# Side-chain replacements in a nanobody against a RelE/ParE family toxin

The target is a type II toxin-antitoxin system RelE/ParE family toxin from Roseateles.

Target sequence: MRFALSTQAFHDLAAILDRIRAENPLAAERYGRLFRRTFGTLAAMPGIGTRADGAGTLEFTFQRNYRIVYRPAGSTIWITRVVHVARMRSHALGSG

Starting nanobody, numbered sequentially along the chain: QVQLQESGGGLVQAGGSLRLSCTVSGRTFSTYSMGWFRQAAGKGREFVAAMSSIGGFSYHTDSVKGRFTISKDSAKNTMYLQMNSLKPEDTAVYYCAHSRRDSPILRASSPDNWGQGTQVTVSS

The predicted pose of the binder on its target:
């Protein structure tokens, strides 16, 4: 199984990594590698997440600060959002 | 200053393939996000694909998903767009662009610099 990012997830991730890079470029690169590794893990083991609001939607907590929102579809895991933990309810309300 | 040079455009029949290259000079490739845009005659410039500066994440617009693949070779400071299963609708001038931040490249709103463009023409 492989992963893919939705448009919104790519925007979420880009904004997160840009903010980290403005403060600490080395940390931004480390987080980028860790996100990619985590998406690969979710693709290999989709069931390690917990159920979220939407039907078939799962969440996984990354580095205490972020939730990765994803859903399996066929042979692909779709990363649909990457949100800061304090923004989890806003993400659920920001229907796309 | 960052300079961008596209190459690999040309005339191809529908169903064919082309690979575009964008060579970057003046800075290290890993510092910037990169993207491909295109402009068909009489239309505005539209986003095709991007690769983030951090993590190497890529995104392709819906009309090219499964057919086009963005990639890069950091040792050569070159970004590629592999275009397969080409359609007449893909006919356009293709531009590479870069940004210091990933977000602007995705929106086509304000890339920091553009190449001169390379023509791709797909005949029926």
């Amino acid at each position: 199984m492989r992963f893919a990012l939705s448009t919104q997830a790519f925007h979420d991730l880009a904004a997160i990594l840009d903010r980290i890079r403005a403060e600490n470029p080395l940390a931004a690169e480390r987080y980028g590698r860790l996100f990619r590794r985590t998406f690969g893990t979710l693709a290999a083991m989709p069931g390690i997440g917990t159920r979220a609001d939407g039907a078939g939607t799962l969440e996984f907590t990354f580095q205490r600060n972020y939730r990765i929102v994803y859903r399996p579809a066929g042979s692909t895991i779709w990363i649909t959002r990457v949100v800061h933990v304090a923004r989890m309810r806003s993400h659920a309300l920001g229907s796309g | 200053q960052v300079q961008l040079q596209e190459s690999g455009g040309g005339l191809v029949q529908a169903g064919g393939s082309l690979r575009l290259s964008c060579t970057v000079s003046g800075r290290t490739f890993s510092t910037y996000s990169m993207g491909w845009f295109r402009q068909a005659a009489g239309k505005g410039r539209e986003f095709v694909a991007a690769m983030s500066s951090i993590g190497g994440f890529s995104y392709h617009t819906d009309s090219v998903k499964g057919r086009f693949t963005i990639s890069k070779d950091s040792a050569k400071n070159t970004m590629y767009l592999q275009m397969n299963s080409l359609k007449p609708e893909d006919t356009a001038v293709y531009y590479c662009a870069h940004s210091r931040r990933d977000s602007p490249i995705l929106r086509a709103s304000s890339p920091d610099n553009w190449g001169q463009g390379t023509q791709v023409t797909v005949s029926s």

All structures and binding changes described here are computational predictions rather than experimental observations.

## Step 1: p.Ser52Thr

The predicted binding outcome for p.Ser52Thr, compared with the starting nanobody, is a gain. Serine and threonine at this CDR2 position both rest against target Phe10, and the binder's Phe57 now also reaches target Leu17. Threonine keeps the hydroxyl and adds a methyl group, which may fit the aromatic ring more snugly or steady the loop. This variant becomes the working design.

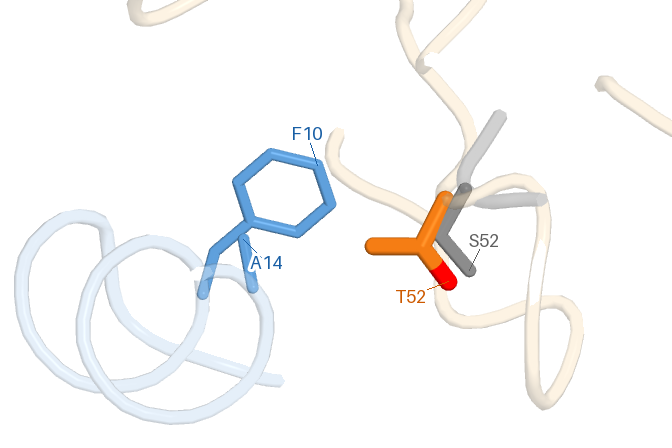
p.Ser52Thr beside target Phe10 and Ala14, with the old side chain in gray, the new one in orange and target residues in blue. The close-ups each come from a single predicted structure, whose polar contacts are dashed; some don't hold up in repeat predictions, and the text doesn't count them.

## Step 2: p.Leu106Gln

For the interaction with the target, p.Leu106Gln is computed to be unfavorable. The CDR3 leucine lies against target His11. Glutamine keeps that contact and adds a hydrogen bond to the histidine, but burying a polar amide may cost more than the bond returns. Leu106 stays.

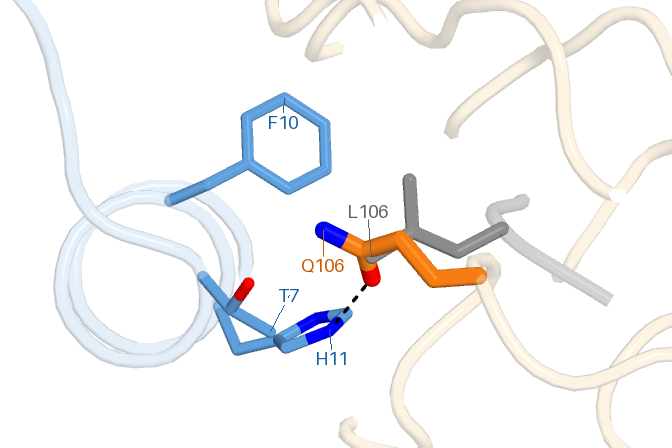
p.Leu106Gln with target Thr7, Phe10 and His11.

## Step 3: p.Ile54Pro

The calculations indicate that p.Ile54Pro disfavors complex formation. In CDR2, Ile54 fits against a helical patch formed by target Leu17, Arg21, Ala28 and Glu29. Proline loses the Arg21 contact, although the binder's Phe57 picks up target Phe3. The compact ring probably covers less of the patch and may also constrain the loop. Isoleucine is retained.

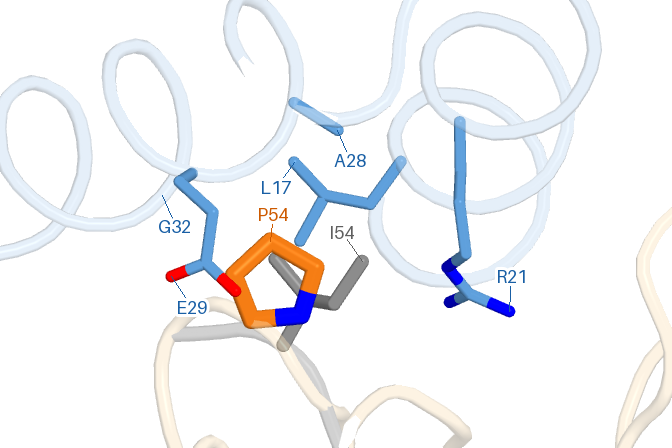
p.Ile54Pro among target Leu17, Arg21, Ala28, Glu29 and Gly32.

## Step 4: p.Phe57Leu

Relative to the working design, p.Phe57Leu sharply reduces predicted binding. Phe57 of CDR2 sits in a largely hydrophobic pocket lined by target Leu5, Leu13, Leu17, Phe35, Arg36 and Phe39. The leucine variant cannot be placed reliably on the target, so its contacts are unknown. Hydrophobicity alone seems insufficient, and the pocket may need the size and flat shape of the ring. Phe57 is kept.

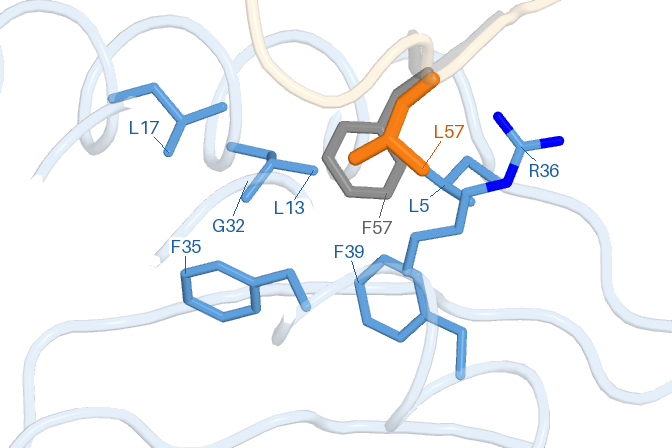
p.Phe57Leu surrounded by target Leu5, Leu13, Leu17, Gly32, Phe35, Arg36 and Phe39.

## Step 5: p.Gly55Thr

With the working design as the point of comparison, the modelled outcome for p.Gly55Thr is a large loss. Gly55 in CDR2 forms a backbone hydrogen bond with target Arg36, whereas the threonine variant yields no trustworthy binding arrangement. Glycine needs little room and permits backbone angles that other residues resist, and either property could matter here. The replacement is dropped.

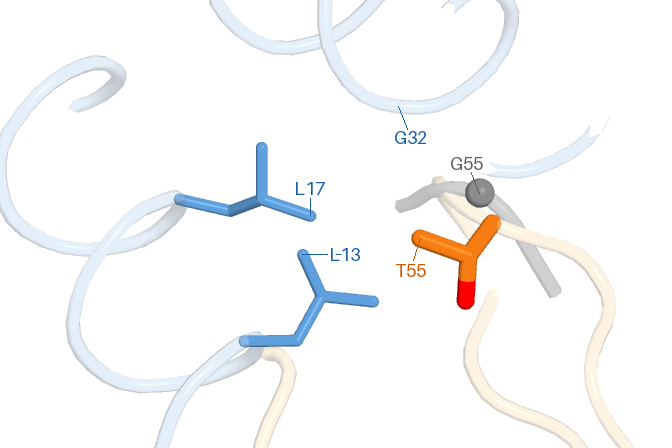
p.Gly55Thr near target Leu13, Leu17 and Gly32.

## Step 6: p.Thr31Ser/p.Asp102Gly/p.Pro104Asn

Together, p.Thr31Ser/p.Asp102Gly/p.Pro104Asn are predicted to be favorable for binding. In CDR1, Ser31 preserves the backbone hydrogen bond that threonine makes with target Arg21. In CDR3, Asp102 holds a negative charge close to target Asp18, which glycine only grazes. Pro104 rests on target His11, while asparagine finds no lasting partner.

Relief of repulsion between the two aspartates is a plausible contribution, but no single replacement can be credited. All three enter the working design.

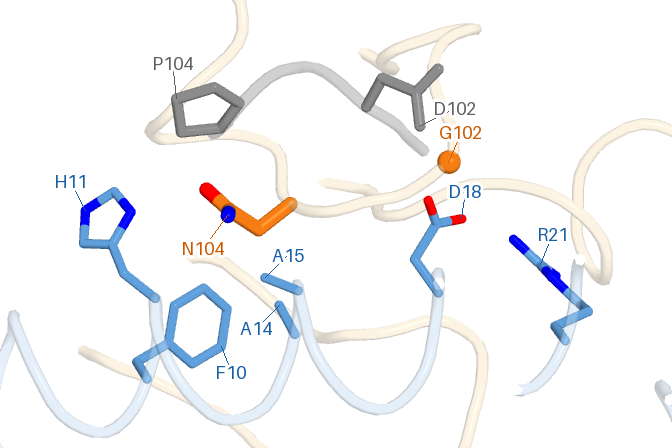
p.Asp102Gly/p.Pro104Asn with target Phe10, His11, Ala14, Ala15, Asp18 and Arg21, the old binder superposed on the new pose.

## Step 7: p.Ile54Asn

According to the calculations, p.Ile54Asn strongly disfavors complex formation. Asparagine trades the isoleucine's packing against target Leu17, Arg21, Ala28 and Glu29 for a hydrogen bond to Glu29. The binder's Tyr59 also loses touch with target Ser6. The patch appears to reward nonpolar coverage far more than a polar bond at its edge, and Ile54 remains.

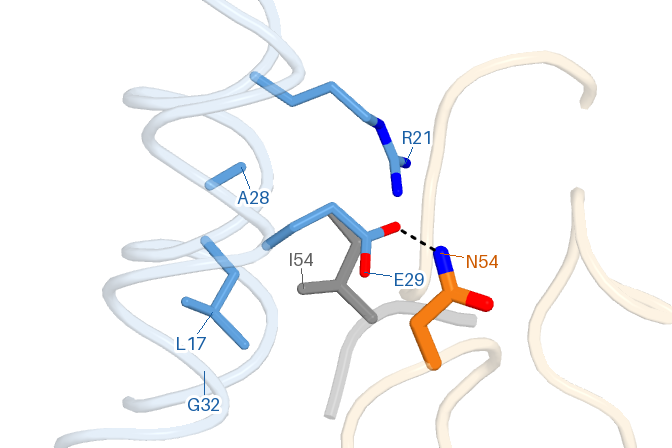
p.Ile54Asn among target Leu17, Arg21, Ala28, Glu29 and Gly32.

## Step 8: p.Leu106Tyr

The expected effect of p.Leu106Tyr on binding is to reduce it. In the current working design, Leu106 touches both Phe10 and His11 of the target, but tyrosine reaches only His11. Its longer, rigid side chain may be unable to settle against both rings. Leucine is kept.

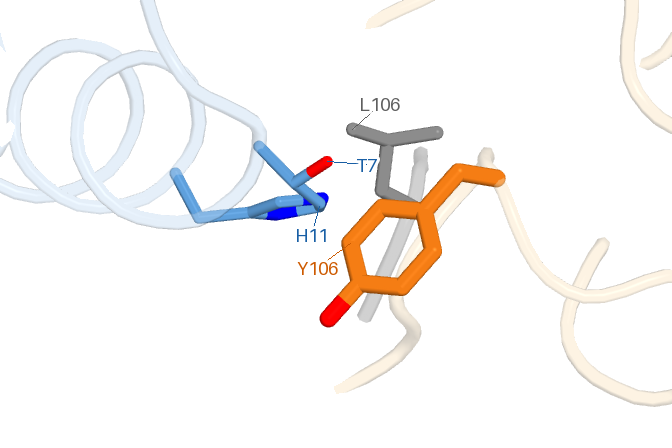
p.Leu106Tyr with target Thr7 and His11, the old binder superposed on the new pose.

## Step 9: p.Phe57Ala

For p.Phe57Ala, the computed binding outcome is a large loss against the working design. The phenylalanine contacts target Leu5, Leu13, Leu17, Gly32, Phe35, Arg36 and Phe39, and with alanine no dependable complex emerges. A methyl group would leave this pocket mostly empty. Along with step 4, this suggests that the ring anchors the interface, and it stays in place.

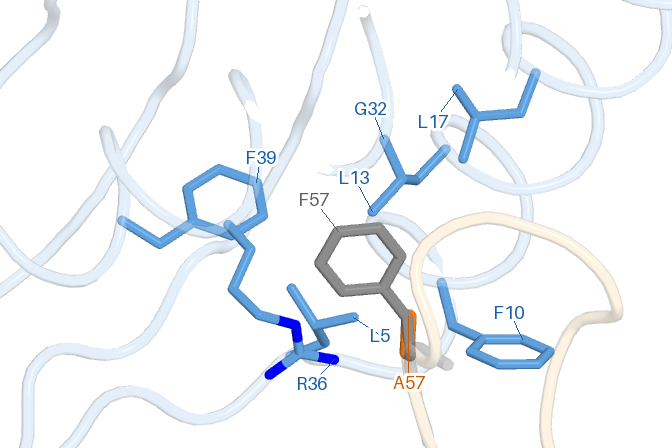
p.Phe57Ala superposed on the earlier design's pose, with target Leu5, Phe10, Leu13, Leu17, Gly32, Arg36 and Phe39.

## Step 10: p.Leu106Trp

Toward the target, p.Leu106Trp is modelled as unfavorable. Tryptophan touches target Phe10 and His11 just as leucine does, so the contacts do not explain the decline. Taken with glutamine and tyrosine, the result suggests that a medium-sized aliphatic side chain suits this site better than a polar or bulky one. The working design is unchanged.

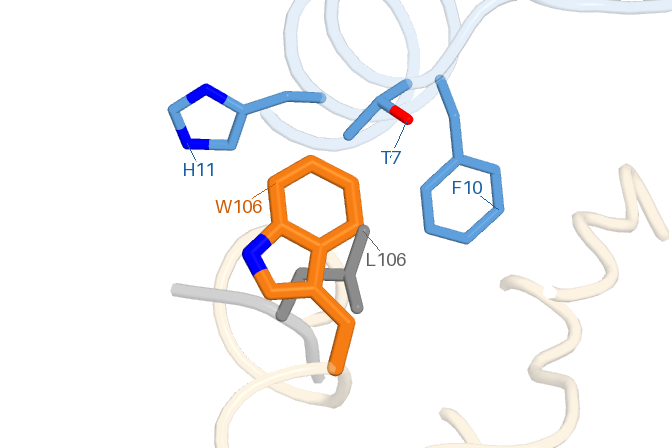
p.Leu106Trp beside target Thr7, Phe10 and His11.

## Step 11: p.Gly55Pro

The calculations show p.Gly55Pro strongly disfavoring association with the target. Position 55 keeps its backbone hydrogen bond to target Arg36, but the binder's neighboring Gly56 loses its own bond to that arginine. Proline restricts the backbone and may distort the loop. Since threonine also fares poorly, this position probably depends on glycine, which is retained.

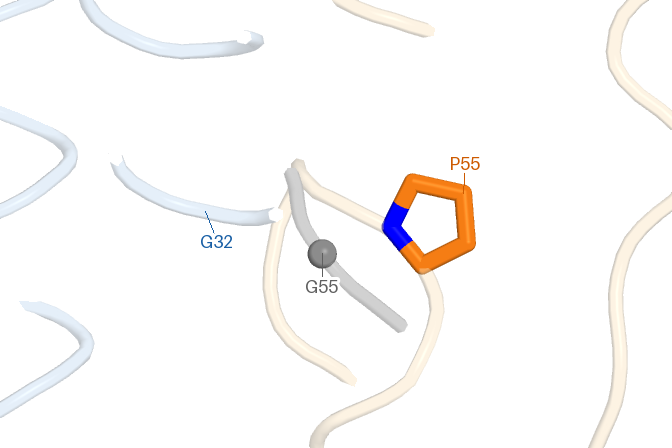
p.Gly55Pro next to target Gly32.

## Step 12: p.Ser53Thr

Relative to the working design, p.Ser53Thr does essentially nothing to predicted binding. Ser53 of CDR2 hydrogen-bonds to target Arg21, whereas threonine makes only marginal contact with it. Meanwhile, the binder's Tyr32 comes to rest on target Asp18. The changes may offset each other, or the serine's bond may contribute little. Ser53 stays.

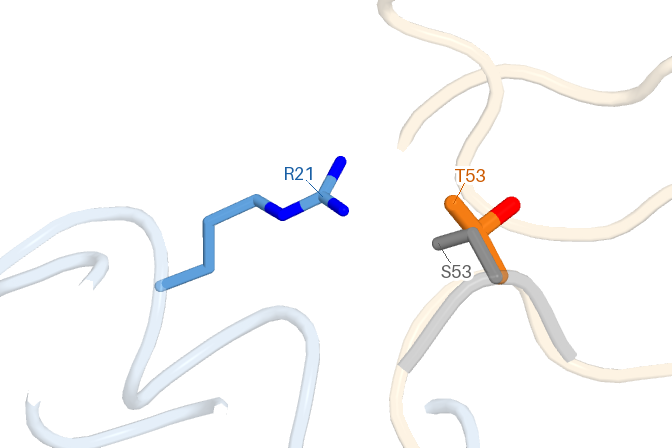
p.Ser53Thr beside target Arg21.

## Step 13: p.Asn104Asp

The predicted outcome for p.Asn104Asp, compared with the working design, is no appreciable change. Neither residue at this CDR3 position keeps a persistent contact with the target. The added negative charge presumably lies too far from the target surface to matter, and Asn104 is carried forward.

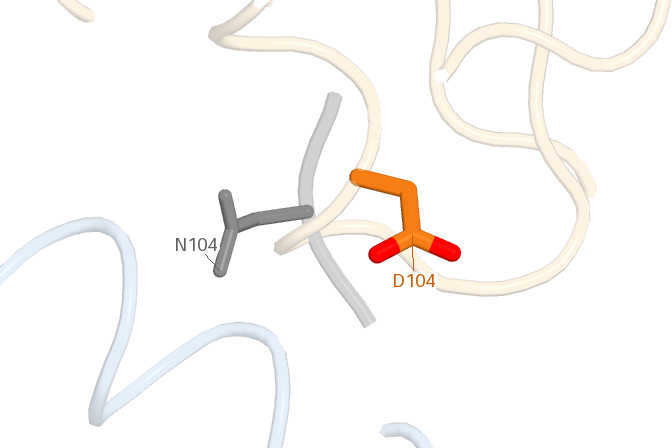
p.Asn104Asp, with the old binder superposed on the new pose and no target residue near enough to draw.

## Step 14: p.Arg107Ser

On binding to the target, p.Arg107Ser has essentially no computed effect. Although it follows Leu106 in CDR3, Arg107 does not engage the target consistently, and neither does serine. Removing the long, positively charged side chain therefore seems to cost the interface little. The working design keeps arginine.

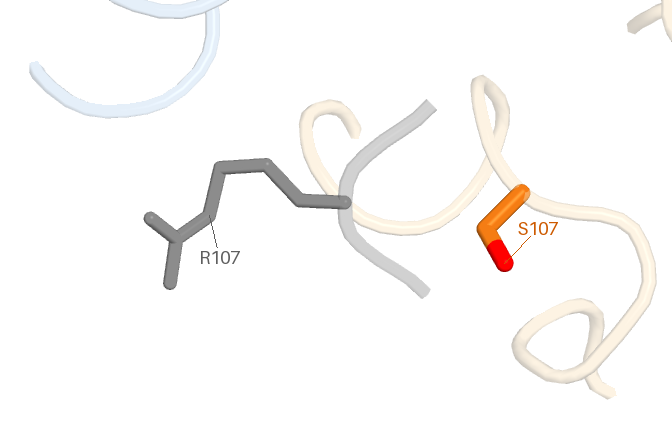
p.Arg107Ser, with the old binder superposed on the new pose and no target residue within drawing range.

## Step 15: p.Ile54Pro/p.Tyr59Ser/p.Arg101Gln

The calculations indicate that p.Ile54Pro/p.Tyr59Ser/p.Arg101Gln disfavors complex formation. Pro54 keeps target Ala28 and Glu29 but gives up Leu17 and Arg21. Tyr59 in CDR2 covers target Ser6, Thr7 and Phe10 and hydrogen-bonds to Thr7, while serine retains only the Phe10 contact. At CDR3 position 101, arginine and glutamine both merely brush target Asp18. Elsewhere, the binder's Ser53 now bonds to target Arg21 through the backbone, and its Ser103 gains a backbone bond to target Asp18.

Reduced packing is a likely cause. Proline alone is unfavorable in step 3, but the effects of the other two replacements cannot be separated. None is adopted.

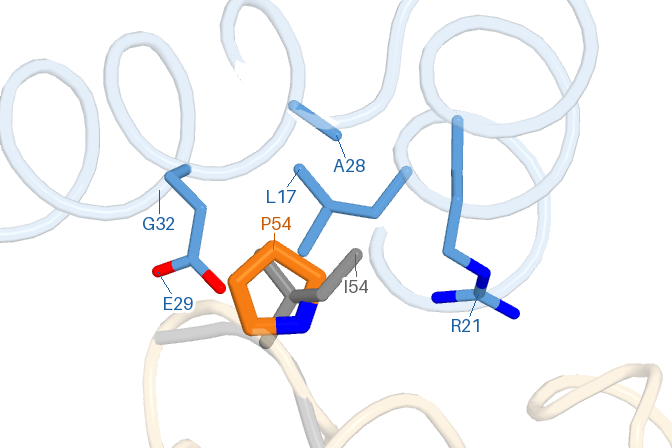
p.Ile54Pro, one of this step's replacements, with target Leu17, Arg21, Ala28, Glu29 and Gly32.

## Step 16: p.Ile54Val

The p.Ile54Val variant leaves expected binding about where it is. Valine preserves the contacts with target Leu17, Arg21, Ala28 and Glu29. The binder's Ser53 shifts its hydrogen bond from target Arg21 to Asp18, its Ser30 bonds to Arg21, and its Leu106 reaches target Thr7. Unlike proline or asparagine, a slightly smaller branched hydrophobe seems able to cover the whole patch. With no clear advantage to valine, Ile54 stays.

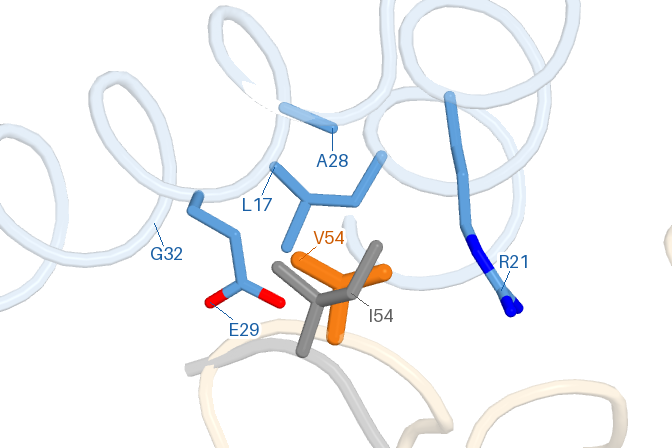
p.Ile54Val among target Leu17, Arg21, Ala28, Glu29 and Gly32.

## Step 17: p.Gly102Glu

Set against the working design, the modelled binding outcome for p.Gly102Glu is a gain. Where glycine scarcely meets target Asp18, glutamate lies along target Ala14, Asp18 and Arg21, makes a backbone hydrogen bond to Asp18 and forms a salt bridge with Arg21. The binder's Ser103 adds packing on Ala14 and both backbone and side-chain bonds to Asp18.

The original aspartate has the same charge, so reach is the likely difference: an extra methylene may carry the carboxylate past Asp18 to Arg21. Glu102 joins the working design.

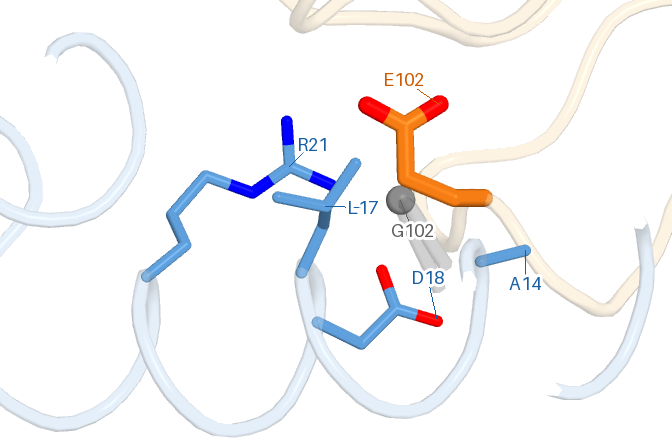
p.Gly102Glu with target Ala14, Leu17, Asp18 and Arg21, the old binder superposed on the new pose.

## Step 18: p.Leu106Gln

In the Glu102 background, p.Leu106Gln is predicted to be unfavorable for binding. Leucine touches target Phe10 and His11, whereas glutamine keeps only Phe10 and lacks the His11 hydrogen bond of step 2. The binder's Phe57 also loses contact with target Gly32. Glutamine thus falls short with or without that bond, consistent with a preference for nonpolar packing. Leu106 is retained.

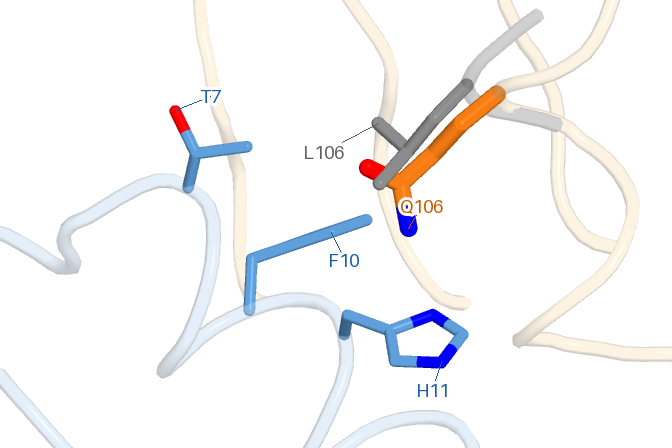
p.Leu106Gln beside target Thr7, Phe10 and His11.

## The resulting design

The best design overall is that of step 17, which differs from the start by p.Thr31Ser/p.Ser52Thr/p.Asp102Glu/p.Pro104Asn. It is predicted to bind far better than the starting nanobody, and its interface is modelled with confidence.

Final sequence: QVQLQESGGGLVQAGGSLRLSCTVSGRTFSSYSMGWFRQAAGKGREFVAAMTSIGGFSYHTDSVKGRFTISKDSAKNTMYLQMNSLKPEDTAVYYCAHSRRESNILRASSPDNWGQGTQVTVSS

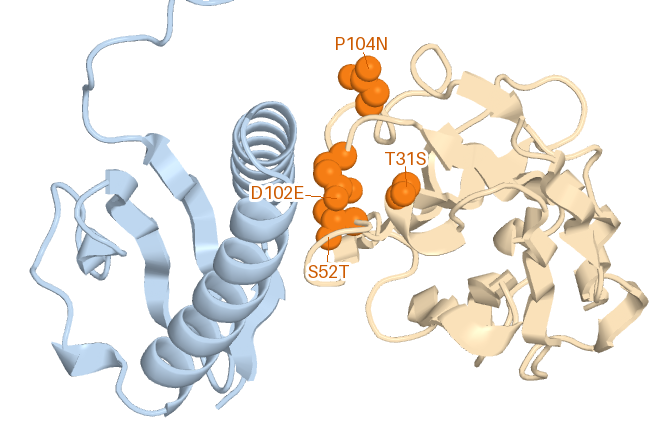
The whole final complex, with the target in pale blue, the binder in pale orange and the side chains that differ from the start as orange spheres.

## What the target wants from a binder

The predictions favor a CDR2 that fits closely against the target's helices. Its core is Phe57, whose ring fills the pocket around target Leu13, Leu17, Phe35 and Phe39, and Gly55, which joins Gly56 in backbone bonding to target Arg36. Binder position 54 needs a branched hydrophobe, isoleucine or valine, and threonine is preferred over serine at 52 against target Phe10. The binder's Tyr59 adds packing and a bond to target Thr7, though it is never varied alone.

In CDR3, the predictions favor glutamate at 102, long enough to pair with target Arg21 while the adjacent Ser103 bonds to target Asp18, and leucine at 106 against target Phe10 and His11. Binder positions 53, 104 and 107 tolerate the replacements tried singly.

The changes predicted to cost most are shrinking Phe57, replacing Gly55 and putting asparagine at 54. Proline at 54 and polar or large aromatic side chains at 106 are also best avoided, as, more tentatively, is a short acidic side chain beside target Asp18. At the nonpolar sites tested, a new hydrogen bond does not make up for losing a well-fitted hydrophobic side chain.